The target is the lipoyl-binding domain-containing protein from Ketogulonicigenium vulgare.

Target sequence: MFTAAQRDTLLDVMRRTGTTAIYLRDGDKRLSLTLGGEAPAIHRPSQTQAAVSPAIGRVLPRGLDDGLAALQVGDAVNKGEVLVYVAQGLIRHPVTAPVTGTLATLTEAAIVGFGDTIATLTEQGA

Starting binder sequence: SNSSRRFRIEIEIIEVDDGEERTVEVTGYARRREEIAEKIIQVMENSGGPPKKLFIIIRIIEN

Predicted complex (target, then binder):
Amino acid sequence: MFTAAQRDTLLDVMRRTGTTAIYLRDGDKRLSLTLGGEAPAIHRPSQTQAAVSPAIGRVLPRGLDDGLAALQVGDAVNKGEVLVYVAQGLIRHPVTAPVTGTLATLTEAAIVGFGDTIATLTEQGA
Amino acid sequence: SNSSRRFRIEIEIIEVDDGEERTVEVTGYARRREEIAEKIIQVMENSGGPPKKLFIIIRIIEN
Repeated sequence: MFTAAQRDTLLDVMRRTGTTAIYLRDGDKRLSLTLGGEAPAIHRPSQTQAAVSPAIGRVLPRGLDDGLAALQVGDAVNKGEVLVYVAQGLIRHPVTAPVTGTLATLTEAAIVGFGDTIATLTEQGA
Repeated sequence: SNSSRRFRIEIEIIEVDDGEERTVEVTGYARRREEIAEKIIQVMENSGGPPKKLFIIIRIIEN
């Protein structure tokens, strides 16, 4: 990792550049440096939300026999709107939008596991 | 292997200014592990300064 002298230099550079925190990962090793000794919350980029699979199964598109239009990346969707189904034999689990927004990604996997990301949405403001 | 690129240094700089957030991504390379700190410092010194605040996330990948 870094020597004590390198850490001191990094802290000096952090002060000059207004860098509040550095989080570093090198394989299994981790280093955190913070100004003032506090561990601030990482400011996250807003507003991408994931719809995850509720089950292990085959991904079936919406719009086949459910009265819905086909879904494409870039489409606007409402919170609670069905995005796809995950089928386990005769049971189809709907995967619904967690927020109103624009569909950013949609899985291309034929089979997913529990908790796998099915889709991501860019949340519309307010 | 390519000795000049044994370590890939992926740096994500999150800039926060007056509640607005921006992400800048920089990729650096080092030949030896001992050189990684210097590369990180060079990237930081080329960044903006106050009044914006920076949060930096770094991942080191050995090729």

Nothing here has been tested in an assay: all structures and all effects on binding are a model's predictions.

What happens when the binder's isoleucine 14 goes to valine, alanine 37 to valine and isoleucine 57 to threonine?

The modelled interface deteriorates, so the starting design remains the baseline. The pose shifts, and Val37, in the binder's helix, keeps the target's Phe2 but trades Gln6 for Leu10. The smaller strand residues at 14 and 57 both lose their faint contact with target Ile42, which may leave that hydrophobic side chain less well covered.

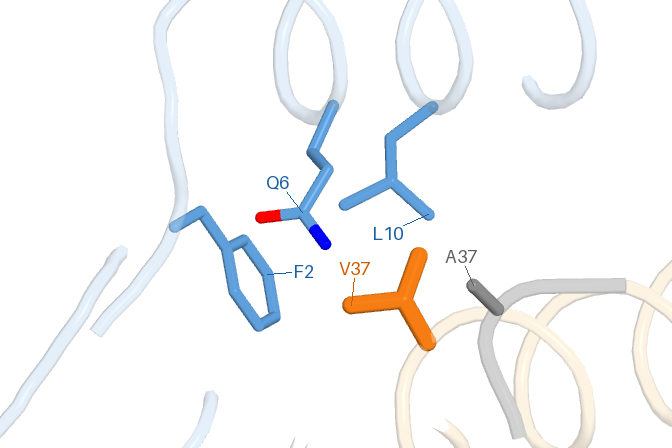
Alanine 37 to valine beside target Phe2, Gln6 and Leu10, with the old side chain gray, the new one orange and target residues blue, as in all close-ups. Only one of the repeated predictions is pictured each time, with dashes for its possible hydrogen bonds; some don't hold up in repeat predictions, and the text doesn't count them.

What about glutamate 45 to glutamine, leucine 54 to isoleucine and isoleucine 56 to phenylalanine?

This combination is predicted to destabilize the complex and is dropped. Neutral Gln45 gives up the helix's salt bridge to target Arg16. In the binder's third strand, Ile54 loses a backbone hydrogen bond to target Gly18 and its packing against Gly18 and Thr19. Phe56 adds contact with target Ile22 as the pose moves, apparently too little to compensate.

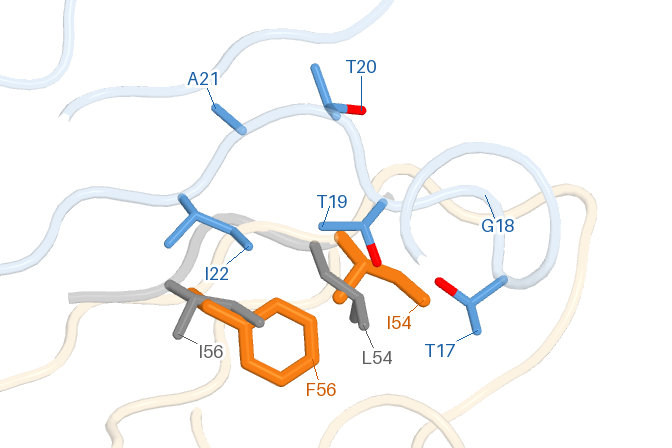
Isoleucine 56 to phenylalanine and leucine 54 to isoleucine, with target residues Thr17 through Ile22.

How do alanine 37 to valine and isoleucine 57 to threonine fare alongside glycine 49 to arginine?

The modelled interface deteriorates sharply, and the baseline stays. No reliable pose emerges, so there are no new contacts to read. Binder Gly49 sits in a loop that brushes target Thr17, and arginine there might crowd the target or restrict the turn, though the other two edits may share the blame.

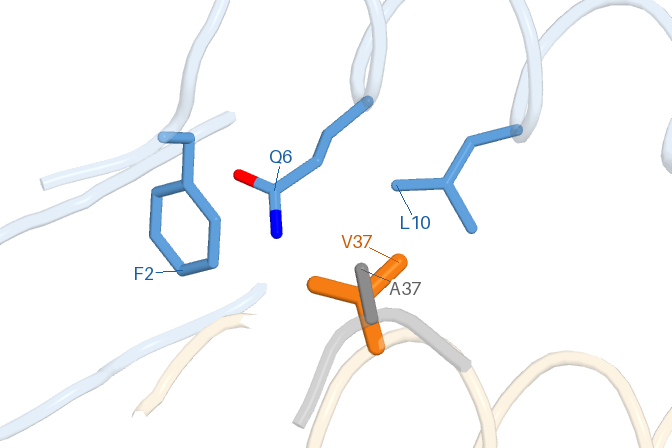
Alanine 37 to valine, with target Phe2, Gln6 and Leu10.

What comes of glutamate 21 to glutamine, asparagine 46 to glutamate and isoleucine 57 to phenylalanine?

The round is predicted to stabilize the complex, and all three edits enter the baseline. Where Ile57 only grazed target Tyr23 and Ile42, Phe57 lies against both and against Arg44, plausibly because a broad ring covers that surface better. In the adjusted pose, binder Gln21 gains a hydrogen bond to the backbone of target His43, and binder Phe55 reaches Ile42. Position 46 makes no lasting contact either way.

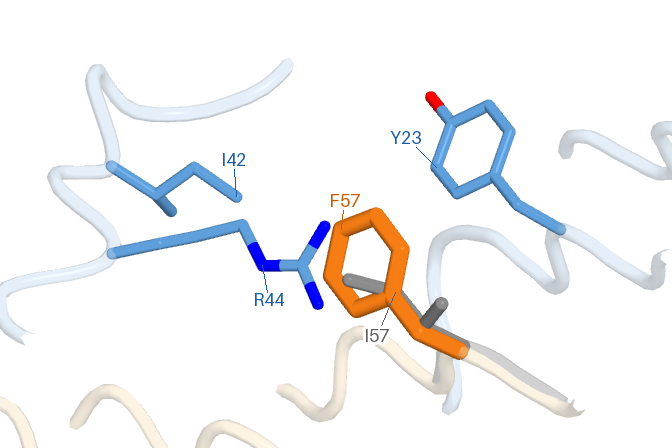
Isoleucine 57 to phenylalanine, with the old binder laid onto the new pose beside target Tyr23, Ile42 and Arg44.

Where do lysine 53 to arginine, phenylalanine 55 to lysine and arginine 59 to aspartate lead?

The modelled interface is about as good as before, and the baseline is kept. Along the binder's third strand, Asp59 forms a salt bridge with target Arg25, replacing a like charge. Lys55 keeps target Ile42 but loses Thr20 and Pro40, while position 53 remains marginal. Better charge pairing and reduced packing may cancel.

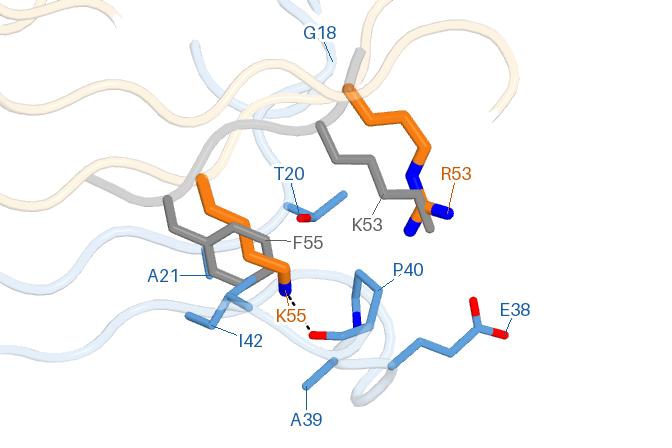
Phenylalanine 55 to lysine and lysine 53 to arginine, near target Gly18, Thr20, Pro40 and Ile42.

What is the effect of arginine 8 to serine, leucine 54 to valine and isoleucine 56 to valine?

These edits are predicted to destabilize the complex and are left behind. Both valines preserve the backbone hydrogen bonds to the target and still meet its Thr19, while binder position 8 stays out of contact. The contacts offer no clear explanation, although shorter side chains may fill the space less snugly.

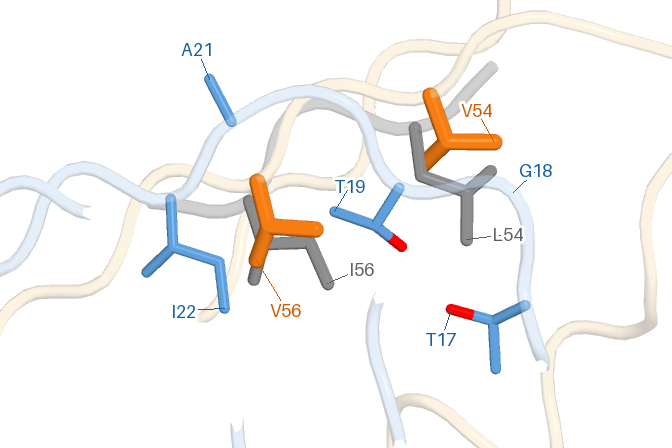
Leucine 54 to valine and isoleucine 56 to valine, near target Gly18, Thr19, Ala21 and Ile22.

How does the complex respond to isoleucine 41 to alanine, methionine 44 to isoleucine and phenylalanine 57 to tyrosine?

Its modelled interface deteriorates, so the baseline holds. Ala41 only skims target Leu10 and Val13, which Ile41 pressed against. Branched Ile44 picks up target Thr17 but loses Met14 and Thr19, both within reach of the longer methionine. Tyr57 keeps the partners of Phe57, so thinner packing by the binder's helix is the likelier cause.

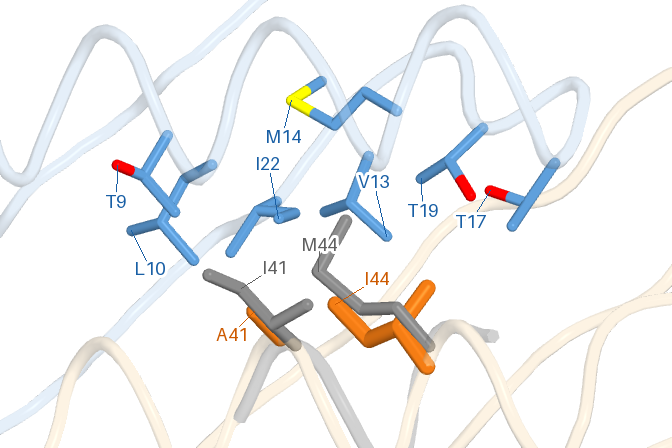
Methionine 44 to isoleucine and isoleucine 41 to alanine, near target Leu10, Val13, Met14, Thr17, Thr19 and Ile22.

What follows from isoleucine 56 to alanine, phenylalanine 57 to threonine and arginine 59 to asparagine?

The set is predicted to destabilize the complex greatly and is discarded. Ala56 retains its backbone bonds but no longer reaches target Thr19. Thr57 loses target Ile42 and Arg44 and only brushes Tyr23, while Asn59 stays at the fringe of Arg25. The pose shifts, and binder Glu12 loses its salt bridge to target Arg44. Strand pairing seems to need substantial side chains around it.

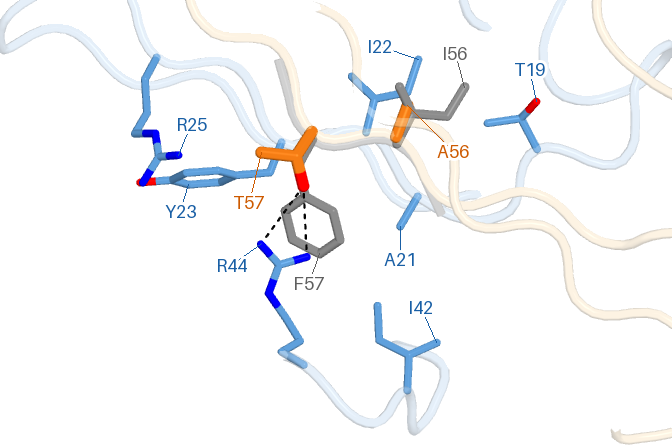
Isoleucine 56 to alanine and phenylalanine 57 to threonine, near target Thr19, Tyr23, Arg25, Ile42 and Arg44.

And leucine 54 to glutamine, phenylalanine 55 to glutamine and glutamate 62 to lysine?

The modelled interface holds roughly level, and the edits are not adopted. Gln54 keeps leucine's backbone bonds and packing and adds hydrogen bonds to target Thr19 and Thr20. Gln55 exchanges target Thr20 and Pro40 for Ala21 while keeping Ile42, and binder position 62 has no steady partner. This stretch apparently tolerates long polar side chains.

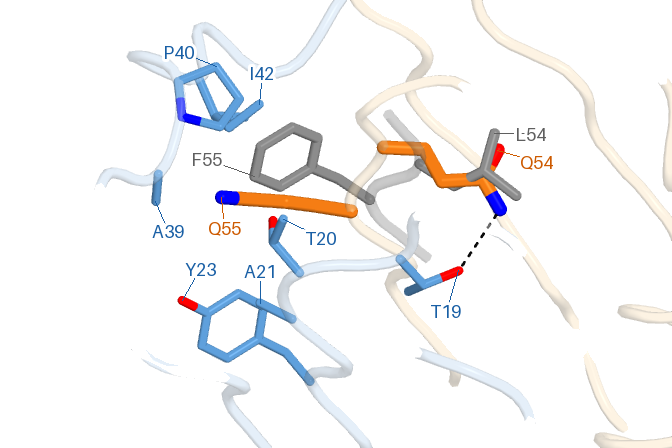
Leucine 54 to glutamine and phenylalanine 55 to glutamine, near target Thr19, Thr20, Ala21, Pro40 and Ile42.

What do lysine 53 to tyrosine, leucine 54 to asparagine and isoleucine 58 to aspartate do?

They are predicted to destabilize the complex severely, and the baseline stands. The model cannot place this binder with confidence. In the baseline, Ile58 rests against target Leu24 and pairs through its backbone with Tyr23 and Arg25. Aspartate would put a charge against that leucine and is a poor strand former, as is asparagine, so the pairing may be disrupted.

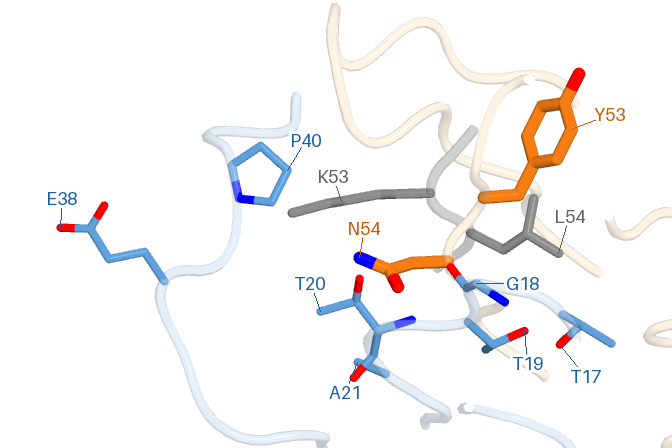
Leucine 54 to asparagine and lysine 53 to tyrosine, with the variant laid onto the earlier design's pose near target Gly18, Thr19 and Thr20.

How does the design do with glutamate 10 to leucine, glutamine 21 to tryptophan and arginine 59 to serine?

The modelled interface deteriorates, and none of the edits is kept. Trp21, in the binder's second strand, leans on target Ile42 but loses glutamine's hydrogen bond to the His43 backbone. Leu10 and Ser59 merely graze target Gln49 and Arg25, respectively. The polar contact may be worth more than the added bulk.

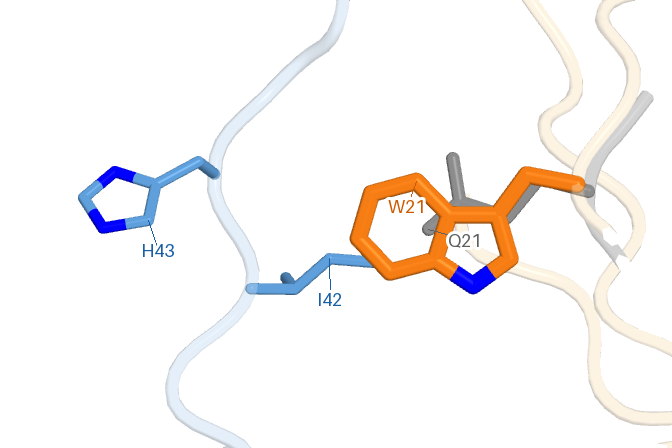
Glutamine 21 to tryptophan, with the old binder laid onto the new pose beside target Ile42 and His43.

What results from valine 16 to phenylalanine, arginine 33 to tyrosine and arginine 59 to tryptophan?

A large deterioration of the modelled interface, which leaves the baseline in place. Tyr33 meets target Met1 and Phe2, but replaces the helix's salt bridge to Asp26 with a hydrogen bond. Trp59 lies against target Arg25, and Phe16 has no steady partner. Binder Glu12 and Phe57 both lose target Arg44, so the new aromatic contacts may not repay two lost salt bridges.

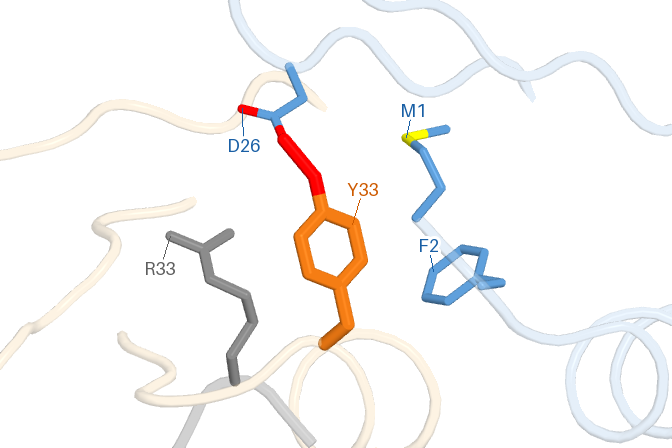
Arginine 33 to tyrosine, with target Met1, Phe2 and Asp26.

What if the edits are glutamate 10 to glutamine, isoleucine 14 to lysine and asparagine 63 to tyrosine?

They are predicted to destabilize the complex heavily and are set aside. No trustworthy pose is found. Of the three binder positions, only 14 has steady contacts in the baseline, against target Ile42 and Arg44. Lysine would bring a positive charge next to a hydrophobic residue and an arginine, making it the leading suspect.

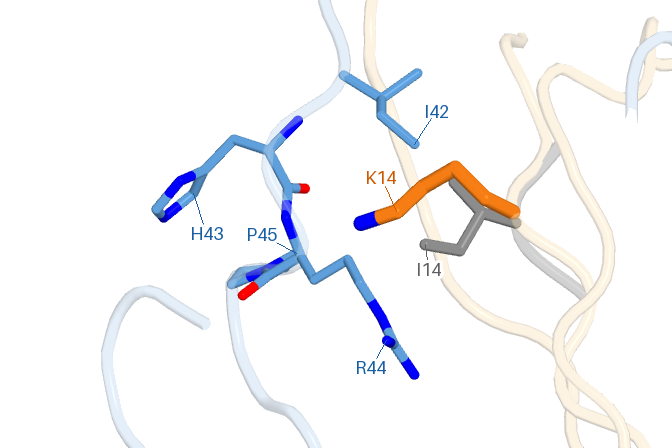
Isoleucine 14 to lysine, with the variant laid onto the earlier design's pose beside target Ile42, His43, Arg44 and Pro45.

How do lysine 53 to tyrosine, isoleucine 56 to leucine and glutamate 62 to tyrosine turn out?

The modelled interface deteriorates markedly, so the baseline is unchanged. Tyr53 settles against target Thr20, Tyr62 hydrogen-bonds to Asp26, and Leu56 moves its packing from Thr19 to Ile22. Binder Ile36 loses target Phe2, and binder Phe55 loses Pro40. These exchanges do not account for so large a drop.

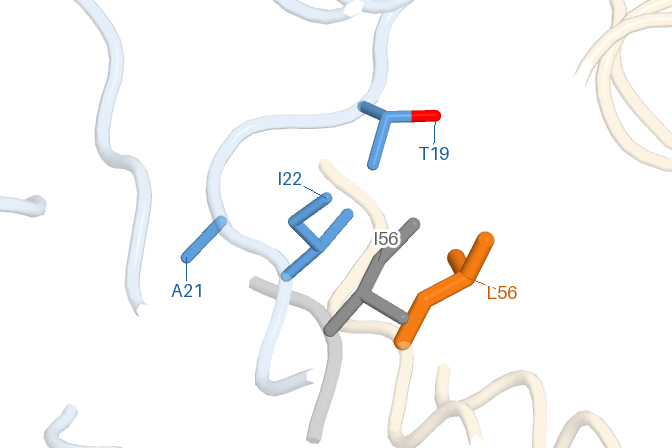
Isoleucine 56 to leucine, with target Thr19, Ala21 and Ile22.

What about glutamine 21 to methionine, alanine 37 to asparagine and phenylalanine 55 to asparagine?

This round is predicted to destabilize the complex substantially and is not carried forward. Met21 loses the hydrogen bond to target His43. Asn55 hydrogen-bonds to target Thr20 but, unlike the longer lysine and glutamine, loses Ile42. Asn37 still meets target Phe2, yet binder Ile36 and Ile40 no longer do, suggesting a loosened helix.

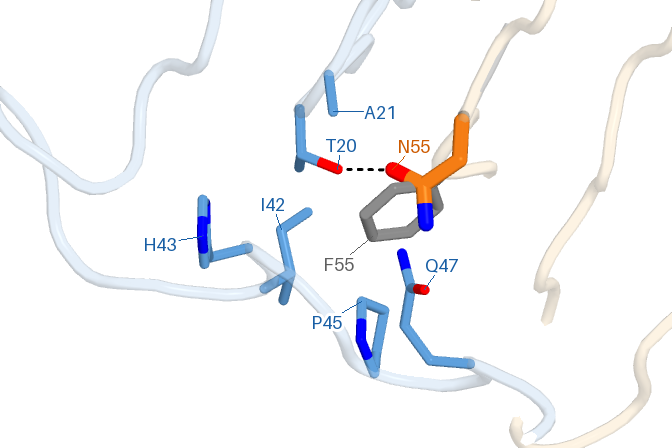
Phenylalanine 55 to asparagine, with the old binder laid onto the new pose near target Thr20, Ala21 and Ile42.

What happens with glutamate 34 to phenylalanine, isoleucine 41 to lysine and proline 50 to arginine?

Predicted stability is essentially unchanged, and the baseline is retained. Lys41 keeps target Val13, probably through its long carbon chain, but gives up Leu10, which binder Ile40 now covers. Phe34 gains a backbone hydrogen bond to target Gln6, and Arg50 swaps contact with Gly18 for a hydrogen bond to the Arg15 backbone. Gains and losses appear to balance.

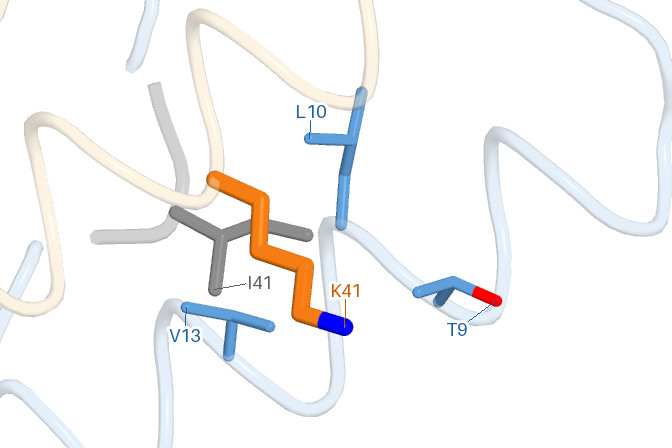
Isoleucine 41 to lysine, with target Thr9, Leu10 and Val13.

What comes of alanine 37 to lysine, glycine 48 to alanine and isoleucine 56 to leucine?

The modelled interface improves, and these edits join the baseline. Lys37 stretches across target Phe2, Gln6 and Leu10, where alanine reached only Phe2, though binder Ile36 loses that ring. Loop residue Ala48 brings a methyl group against target Thr17, which binder Met44 now also meets. Leu56 again trades target Thr19 for Ile22. Since that edit also appears in a much poorer variant, its companions may supply the gain.

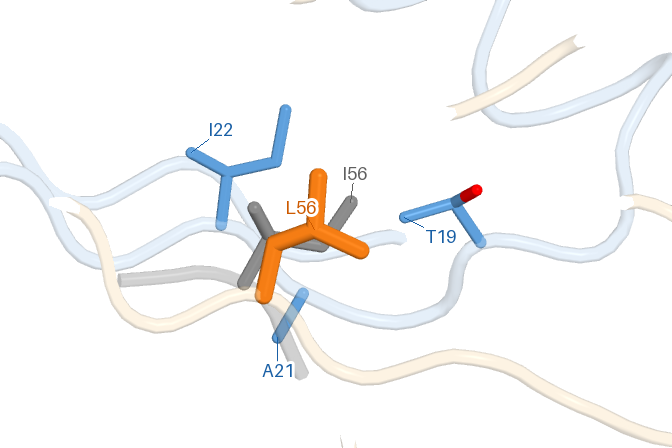
Isoleucine 56 to leucine, beside target Thr19, Ala21 and Ile22.

This baseline is the best design overall, with a confidently modelled interface and predicted binding far better than the start's.

Final binder sequence: SNSSRRFRIEIEIIEVDDGEQRTVEVTGYARRREEIKEKIIQVMEESAGPPKKLFLFIRIIEN

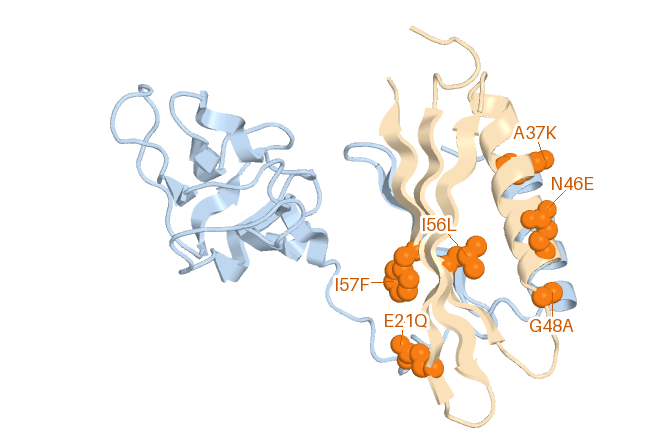
The whole final complex, with the target pale blue, the binder pale orange and side chains that differ from the start as orange spheres.

What, then, does this target want from a binder?

Because edits always come in groups, preferences at single positions are inferences. The predictions favor a binder strand whose residues 54, 56, 58 and 60 pair by backbone hydrogen bonds with the target between Gly18 and Arg25. That strand does best with leucine or glutamine at 54, isoleucine or leucine at 56, and hydrophobic residues at 58 and 60 against target Leu24. Around target Tyr23, Ile42 and Arg44, the model favors binder Phe57, Ile14 and a long side chain at 55, with Gln21 bonding to the target's His43 backbone.

On the binder's helix, the predictions favor long side chains at 37, 41 and 44 to cover target Phe2, Leu10, Val13 and Met14, supported by Ile40 and by Ala48 in the following loop. Salt bridges from binder Glu12, Arg33 and Glu45 to target Arg44, Asp26 and Arg16 look worth keeping. The predictions argue against shrinking binder residues 41, 56 or 57, placing charges at 14 or 58, and trading established polar contacts for aromatic bulk.